# Editing a nanobody against ribosomal protein bS20

The target is small ribosomal subunit protein bS20 from Roseiflexus sp.

Target sequence: MANTKSAEKRIRANARRALRNKMYRSRVKTAIKKAERAIFAGTPNAELVREAMSLLDRAAVKGIIHKNNAARRKSRLAKKFAKATAASPS

Starting nanobody, numbered sequentially: EVQLVESGGGLVQPGRSLTLSCAASGSNSNLKIAGWYRQAPGKQRELVAAIIDDFIVYADSVKGRFTISRDNAKNSIYLQMNSLRPEDTALYYCARFGPSPGYEAYWGQGTQVTVSS

This is the structural model for those sequences.
């Protein structure tokens, strides 16, 4: 006797997981773009950088991206931000 | 209003170590987003090391030789500089960045580091 009810439950659970993962990847991409656009425009924005880094951390915790990928992308973004602020006069 | 005071600069021989300190004071003076920058004569100010909340970045030229740290109780950041080279000679600045719309930076007056034999 096949256990089709258990298989159907698992399919629905996988679909919900896939949608959440896609949503998180989209949020990460958007947050990084927004932070980088501000840097490129000469108006680096610390809150946008912090938001993007937080989303990368959560995506790694949820297994959506590898922790090494998250660390590399955080490092790149943080360095871009910190370098952009070097030219700011006081 | 944030005030930043750097200290610890001086003249040292190549290969030696030096520790810079930066103390912040004033209202809303936390160092959650802060860093060390340097400017050599005739050059633009460049990143040395920065802390963004708990995340640390280094310029490639200092990675492995310099270490940034923060002491929240003393509202201070530090730069441990090991294996100093003549090209590390510069005026070293502490900077602190606020989260306001756009961007808000406070800079110290700088502390001179000279590496010479």
């Amino acid at each position: 006797m096949a256990n089709t009810k258990s298989a159907e439950k698992r399919i629905r659970a996988n679909a919900r997981r896939a949608l959440r993962n896609k949503m998180y990847r989209s949020r990460v991409k958007t947050a990084i773009k927004k932070a980088e656009r501000a840097i490129f425009a000469g108006t680096p924005n610390a809150e946008l950088v912090r938001e993007a880094m937080s989303l990368l951390d959560r995506a790694a915790v949820k297994g959506i991206i590898h922790k090494n990928n998250a660390a590399r992308r955080k490092s790149r973004l943080a360095k871009k931000f910190a370098k952009a602020t070097a030219a700011s006069p006081s | 209003e944030v005030q930043l005071v750097e200290s610890g600069g001086g003249l040292v021989q190549p290969g030696r170590s030096l520790t810079l300190s930066c103390a912040a004071s004033g209202s809303n003076s936390n160092l959650k987003i802060a860093g060390w920058y340097r400017q050599a004569p005739g050059k633009q100010r460049e990143l040395v090391a920065a802390i963004i909340d708990d995340f640390i970045v280094y310029a490639d030229s200092v990675k492995g030789r310099f270490t940034i740290s923060r002491d929240n109780a003393k509202n201070s950041i530090y730069l441990q500089m090991n294996s100093l080279r003549p090209e590390d000679t510069a005026l070293y600045y502490c900077a602190r960045f606020g989260p306001s719309p756009g961007y808000e930076a406070y800079w110290g007056q700088g502390t001179q580091v000279t590496v010479s034999s």

All structures and binding effects described here are computed predictions rather than laboratory measurements.

## 1. Does F97Y make the nanobody bind better?

Result: No, predicted binding stays about the same.

In CDR3, tyrosine keeps phenylalanine's contact with target T85, adds a hydrogen bond to it and reaches target F81. Binder Y37 loses its own hydrogen bond to T85, which may cancel the gain.

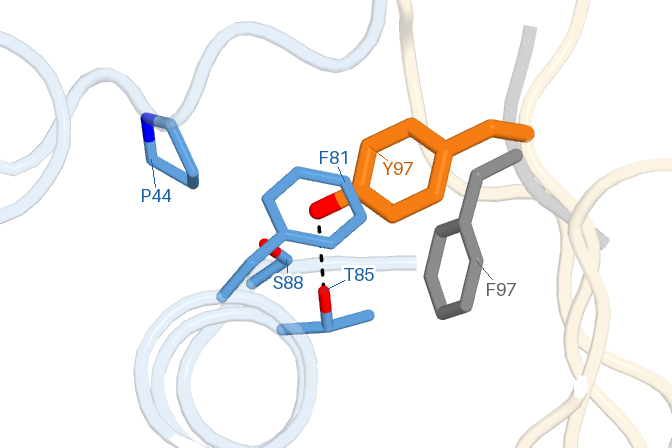
F97Y with target P44, F81, T85 and S88 (old side chain gray, new one orange, target residues blue). Each close-up shows one of several predicted models, with close polar atoms joined by dashes; the text follows the consensus of the predictions, so the two can differ.

## 2. Is Y103A at least as good as the baseline?

Result: Yes, it is predicted to match it.

Removing this CDR3 ring gives up a contact with target P44 that appears dispensable. Ties are not carried forward, so the starting design remains the baseline.

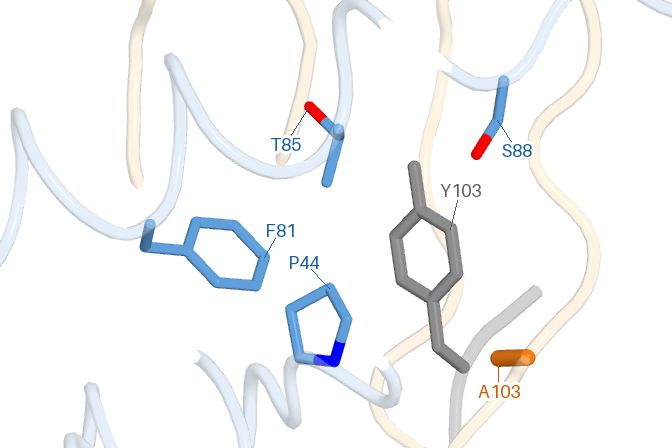
Y103A with target P44, F81, T85 and S88.

## 3. Would D53Y, V57W and Y58E together destabilise the complex?

Result: Yes, the modelled complex is far less stable.

In the baseline's CDR2, D53 forms a salt bridge with target R50, V57 rests against target A78 and K79, and Y58 grazes K79. The mutant cannot be placed reliably, so its contacts cannot show which edit does the damage.

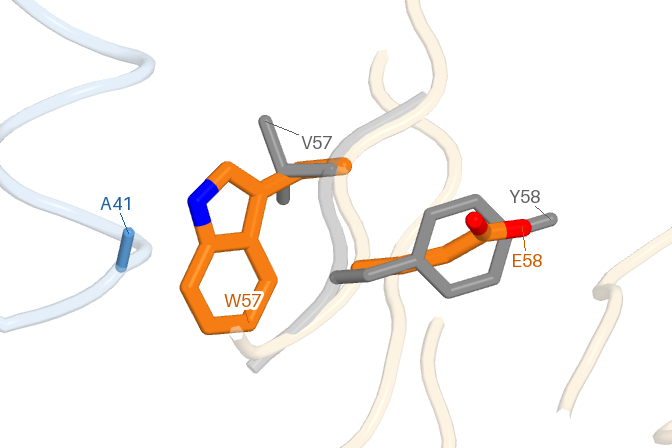
V57W and Y58E near target A41, with the old binder overlaid on the new pose.

## 4. Does I52V hold onto the target as well as before?

Result: No, its predicted hold is far weaker.

This CDR2 position still touches target A78 and F81, but binder D53 loses its salt bridge to target R50, and binder F55 leaves target M53 and A78. Valine, one carbon smaller, may be too short to seat the surrounding loop.

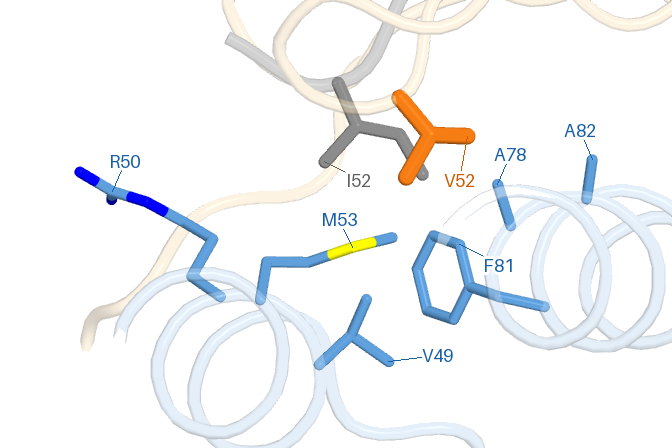
I52V with target V49, R50, M53, A78, F81 and A82.

## 5. What should we expect from F55E, F97Q and G102S?

Result: Expect much weaker binding.

Binder F55 ordinarily covers target M53, K74, S75 and A78, while binder F97 meets target T85 and G102 has no lasting partner. No dependable binding arrangement emerges for the mutant. Making two aromatic positions polar is a plausible cause, but the edits are not tested separately.

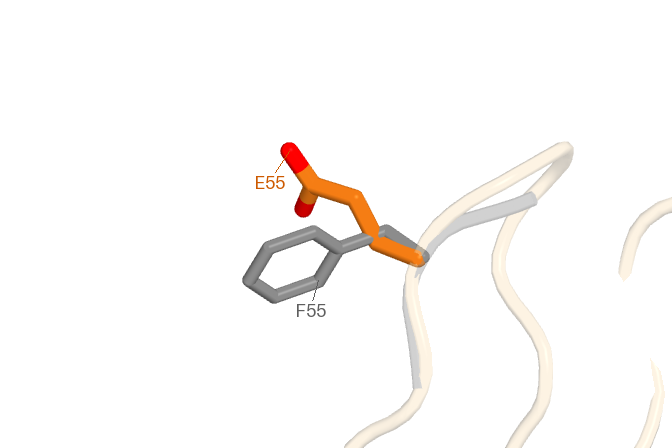
F55E, with the old binder overlaid on the new pose and no target residue close enough to draw.

## 6. Do I52L, F97Y and Y103K improve binding?

Result: No, computed binding is about the same.

Binder L52 contacts target V49 and M53 instead of A78 and F81. Binder Y97 picks up F81, and K103 lets go of target P44. Leucine is as large as isoleucine, which fits the idea that position 52 needs bulk.

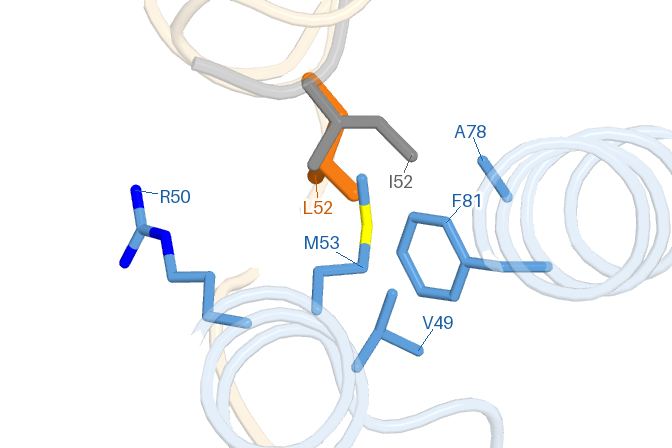
I52L with target V49, R50, M53, A78 and F81.

## 7. Does P99E measure up to the baseline?

Result: Yes, the prediction puts them about level.

This CDR3 position trades contact with target E47 for a salt bridge with target R50. Meanwhile, binder I33 loses R50 and binder R45 loses hydrogen bonds to the target backbone, perhaps offsetting the new charge pair.

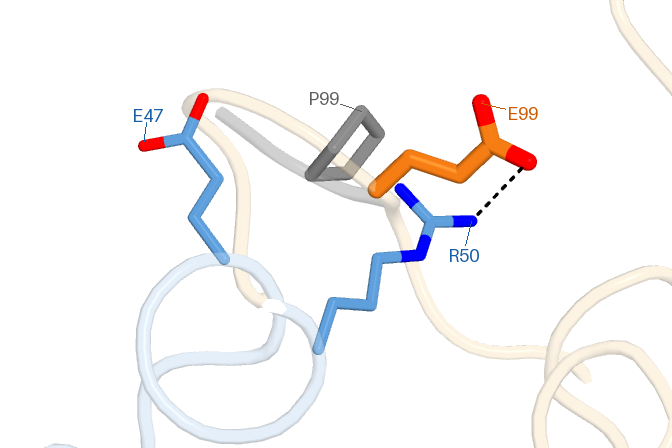
P99E with target E47 and R50.

## 8. Would F55T destabilise the complex?

Result: No, it is predicted to stabilise it.

Threonine only brushes target M53, K74, S75 and A78, where the ring used to lie. However, binder V57 now meets S75, and the backbone of binder Y58 hydrogen-bonds to target K79. Removing a bulky ring may let CDR2 settle better against the helix. F55T joins the baseline.

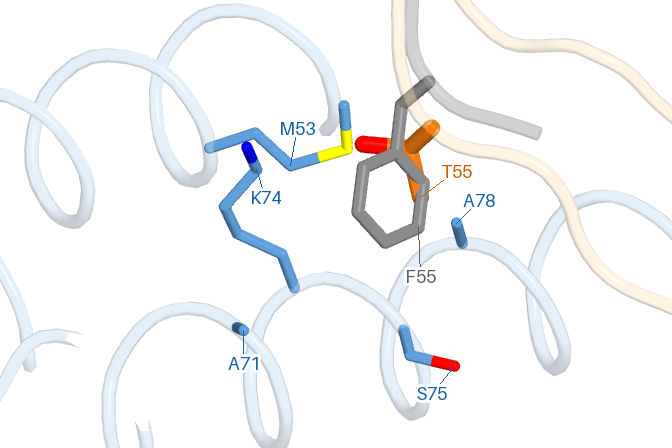
F55T with target M53, A71, K74, S75 and A78.

## 9. Does I33V keep the binder's grip?

Result: Yes, and the modelled grip is slightly better.

In CDR1, valine retains target R50 and adds A46 and F81. The smaller side chain may allow a closer fit, though like charges also approach: binder K32 nears target R50, and binder D54 nears target D57. I33V is carried forward.

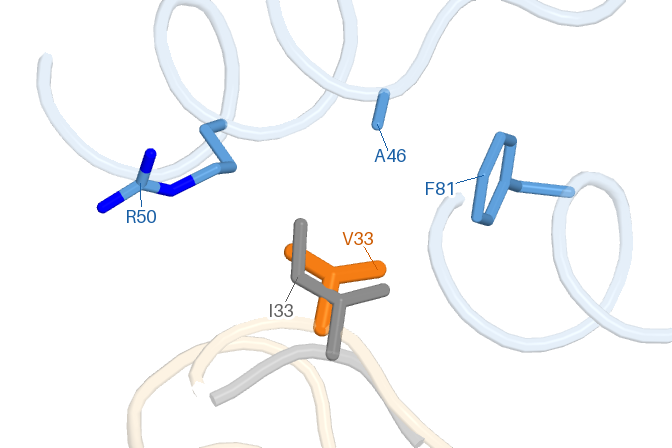
I33V with target A46, R50 and F81.

## 10. What happens with K32D?

Result: Expect roughly unchanged binding.

Reversing this CDR1 charge turns a likely repulsion from target R50 into a salt bridge. Lost packing, of binder V33 on target A46 and binder D53 on R50, may absorb the benefit.

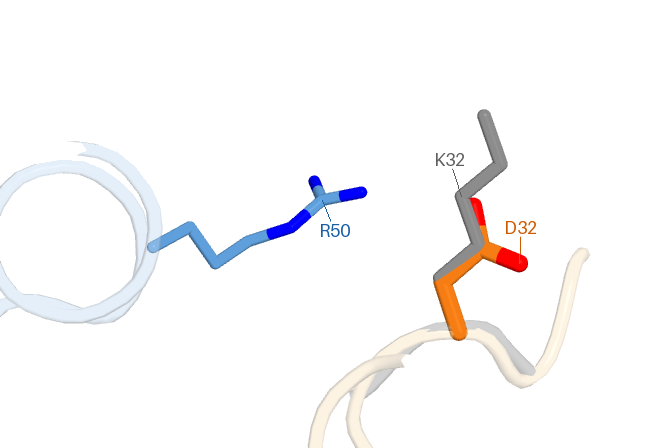
K32D with target R50.

## 11. Does Y103Q strengthen binding?

Result: No, predicted binding hardly moves.

The baseline's tyrosine now touches target N45, whereas glutamine finds no steady partner. As with alanine, the ring seems unnecessary.

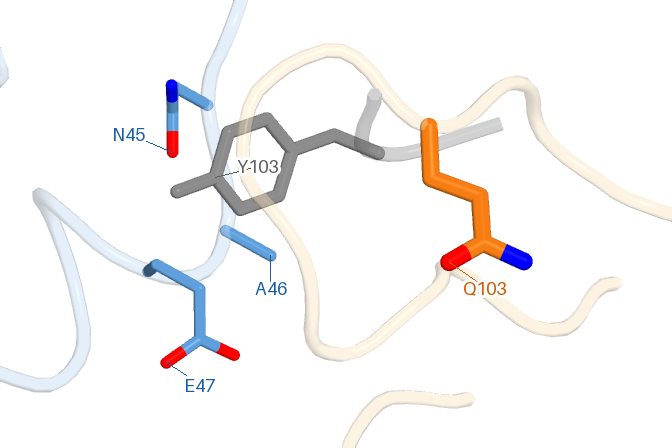
Y103Q with target N45, A46 and E47.

## 12. Does A105I clear the bar set by the baseline?

Result: Yes, though only with a predicted tie.

Alanine skims target S88 and P89, and isoleucine merely extends that light touch to T85. This CDR3 position seems too peripheral for the added bulk to help.

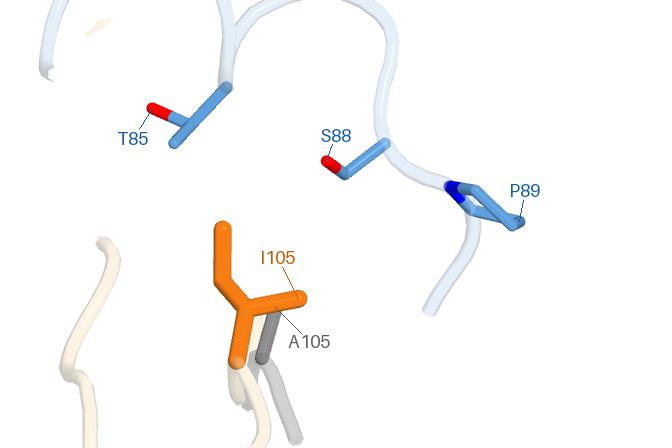
A105I with target T85, S88 and P89.

## 13. Would P99Y destabilise the complex?

Result: No, computed stability stays about the same.

Tyrosine keeps proline's contact with target E47 and adds A46. Binder V33 loses A46, so the packing may simply change hands.

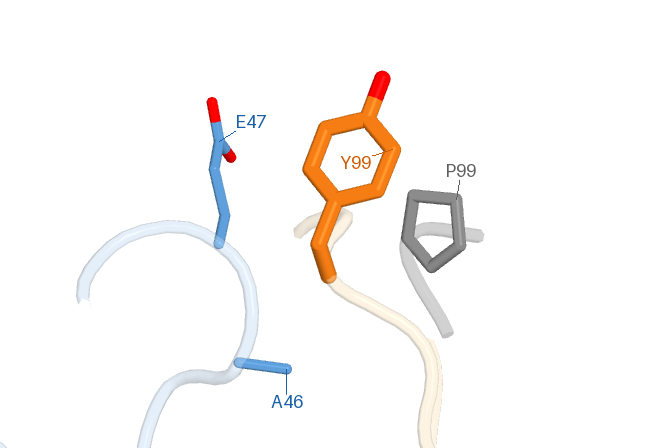
P99Y with target A46 and E47.

## 14. Does T55L hold on as well as the baseline?

Result: Yes, about as well in the prediction.

Leucine keeps target M53 and adds K74 and A78, while binder D54 loses a salt bridge to K74. As with phenylalanine, wider contact here brings no apparent advantage. T55 stays.

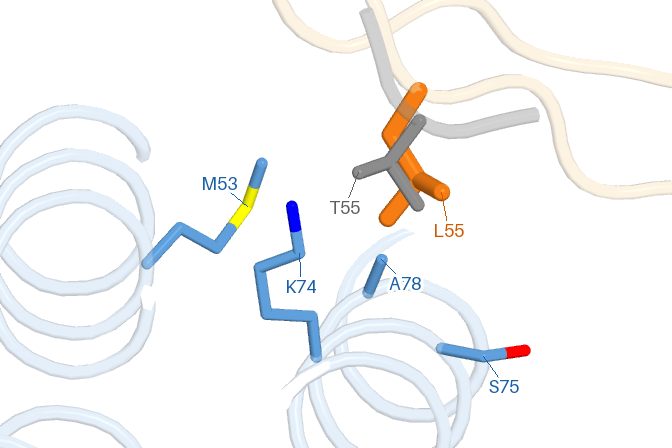
T55L with target M53, K74, S75 and A78.

## 15. What should we expect from V33F, I52F and P99L?

Result: Expect stronger binding, probably.

Binder F52 keeps target M53, A78 and F81 and extends to A82, a nonpolar patch suited to an aromatic ring. Binder F33 gives up target A46 and F81 but retains R50, and binder position 99 switches from target E47 to R50. Both may exploit arginine's hydrocarbon stem. No single edit can take the credit, and all three enter the baseline.

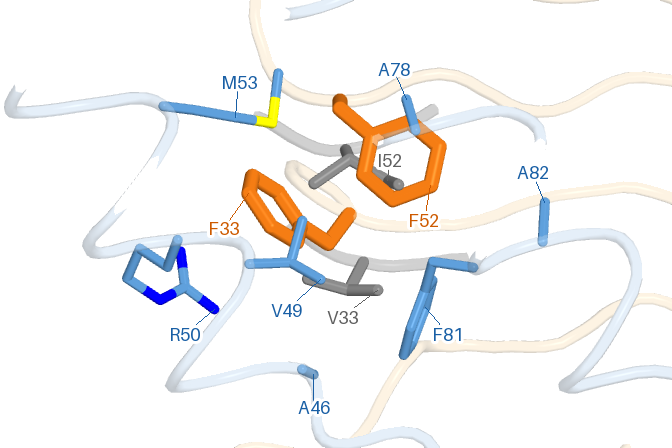
I52F and V33F with target A46, V49, R50, M53, A78, F81 and A82.

## 16. Do F33Y, F52M and T55Q make a better binder?

Result: No, it is predicted to bind worse.

Binder Y33 still lies against target R50. Binder M52 keeps target A78 and F81 and gains V49, but loses M53 and A82. Binder Q55 keeps M53 and exchanges target S75 for K74. Flexible methionine may fill the patch less well than a ring, although either other edit could contribute. None is kept.

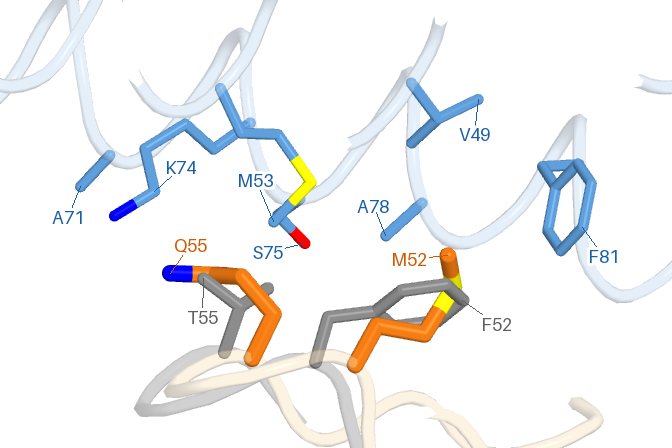
F52M and T55Q with target V49, M53, K74, S75, A78 and F81.

## 17. Is E104G at least as good as the baseline?

Result: Yes, it is a predicted match.

Neither glutamate nor glycine makes a lasting target contact from this CDR3 position, which probably explains the tie. The baseline stands.

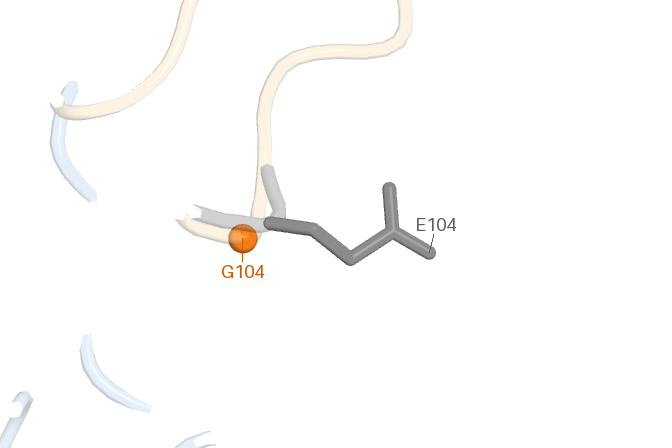
E104G, with no target residue close enough to draw.

## What this target wants from a binder

The best design carries I33F, I52F, F55T and P99L. It is predicted to bind far better than the start, with a confidently modelled interface.

Final sequence: EVQLVESGGGLVQPGRSLTLSCAASGSNSNLKFAGWYRQAPGKQRELVAAIFDDTIVYADSVKGRFTISRDNAKNSIYLQMNSLRPEDTALYYCARFGLSPGYEAYWGQGTQVTVSS

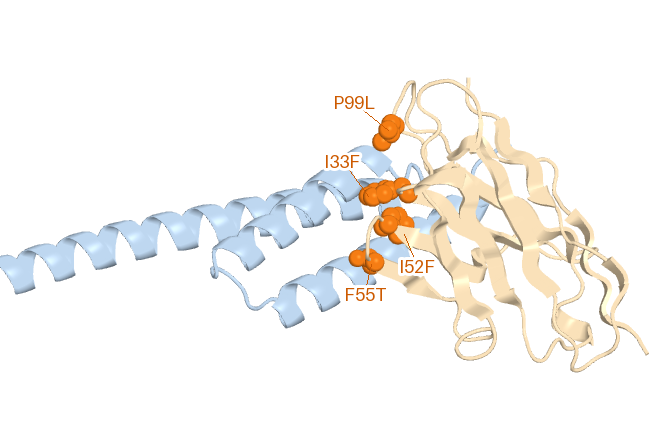
The final complex, with the target pale blue, the binder pale orange and side chains that differ from the start as orange spheres.

The predictions favor a large hydrophobic side chain at binder position 52, facing target M53, A78, F81 and A82. At binder position 55 they prefer threonine to phenylalanine, with leucine also tolerated. Nonpolar F33 and L99 on the binder meet target R50, though their benefit is seen only together with F52.

Unchanged binder residues carry the rest of the modelled interface. Aromatic or aliphatic Y37, L47, F97 and W107 cover the target from F81 to its tail, where binder R45 supplies hydrogen bonds. Target K79 receives packing from binder V57, a backbone hydrogen bond from Y58 and a salt bridge from acidic D60.

The predictions argue against shrinking position 52 to valine, and against the combinations tried that put bulky and charged residues into CDR2, make both 55 and 97 polar, or replace F33, F52 and T55 together. They show little to gain from extra salt bridges to target R50 or from the edits at binder positions 103 to 105.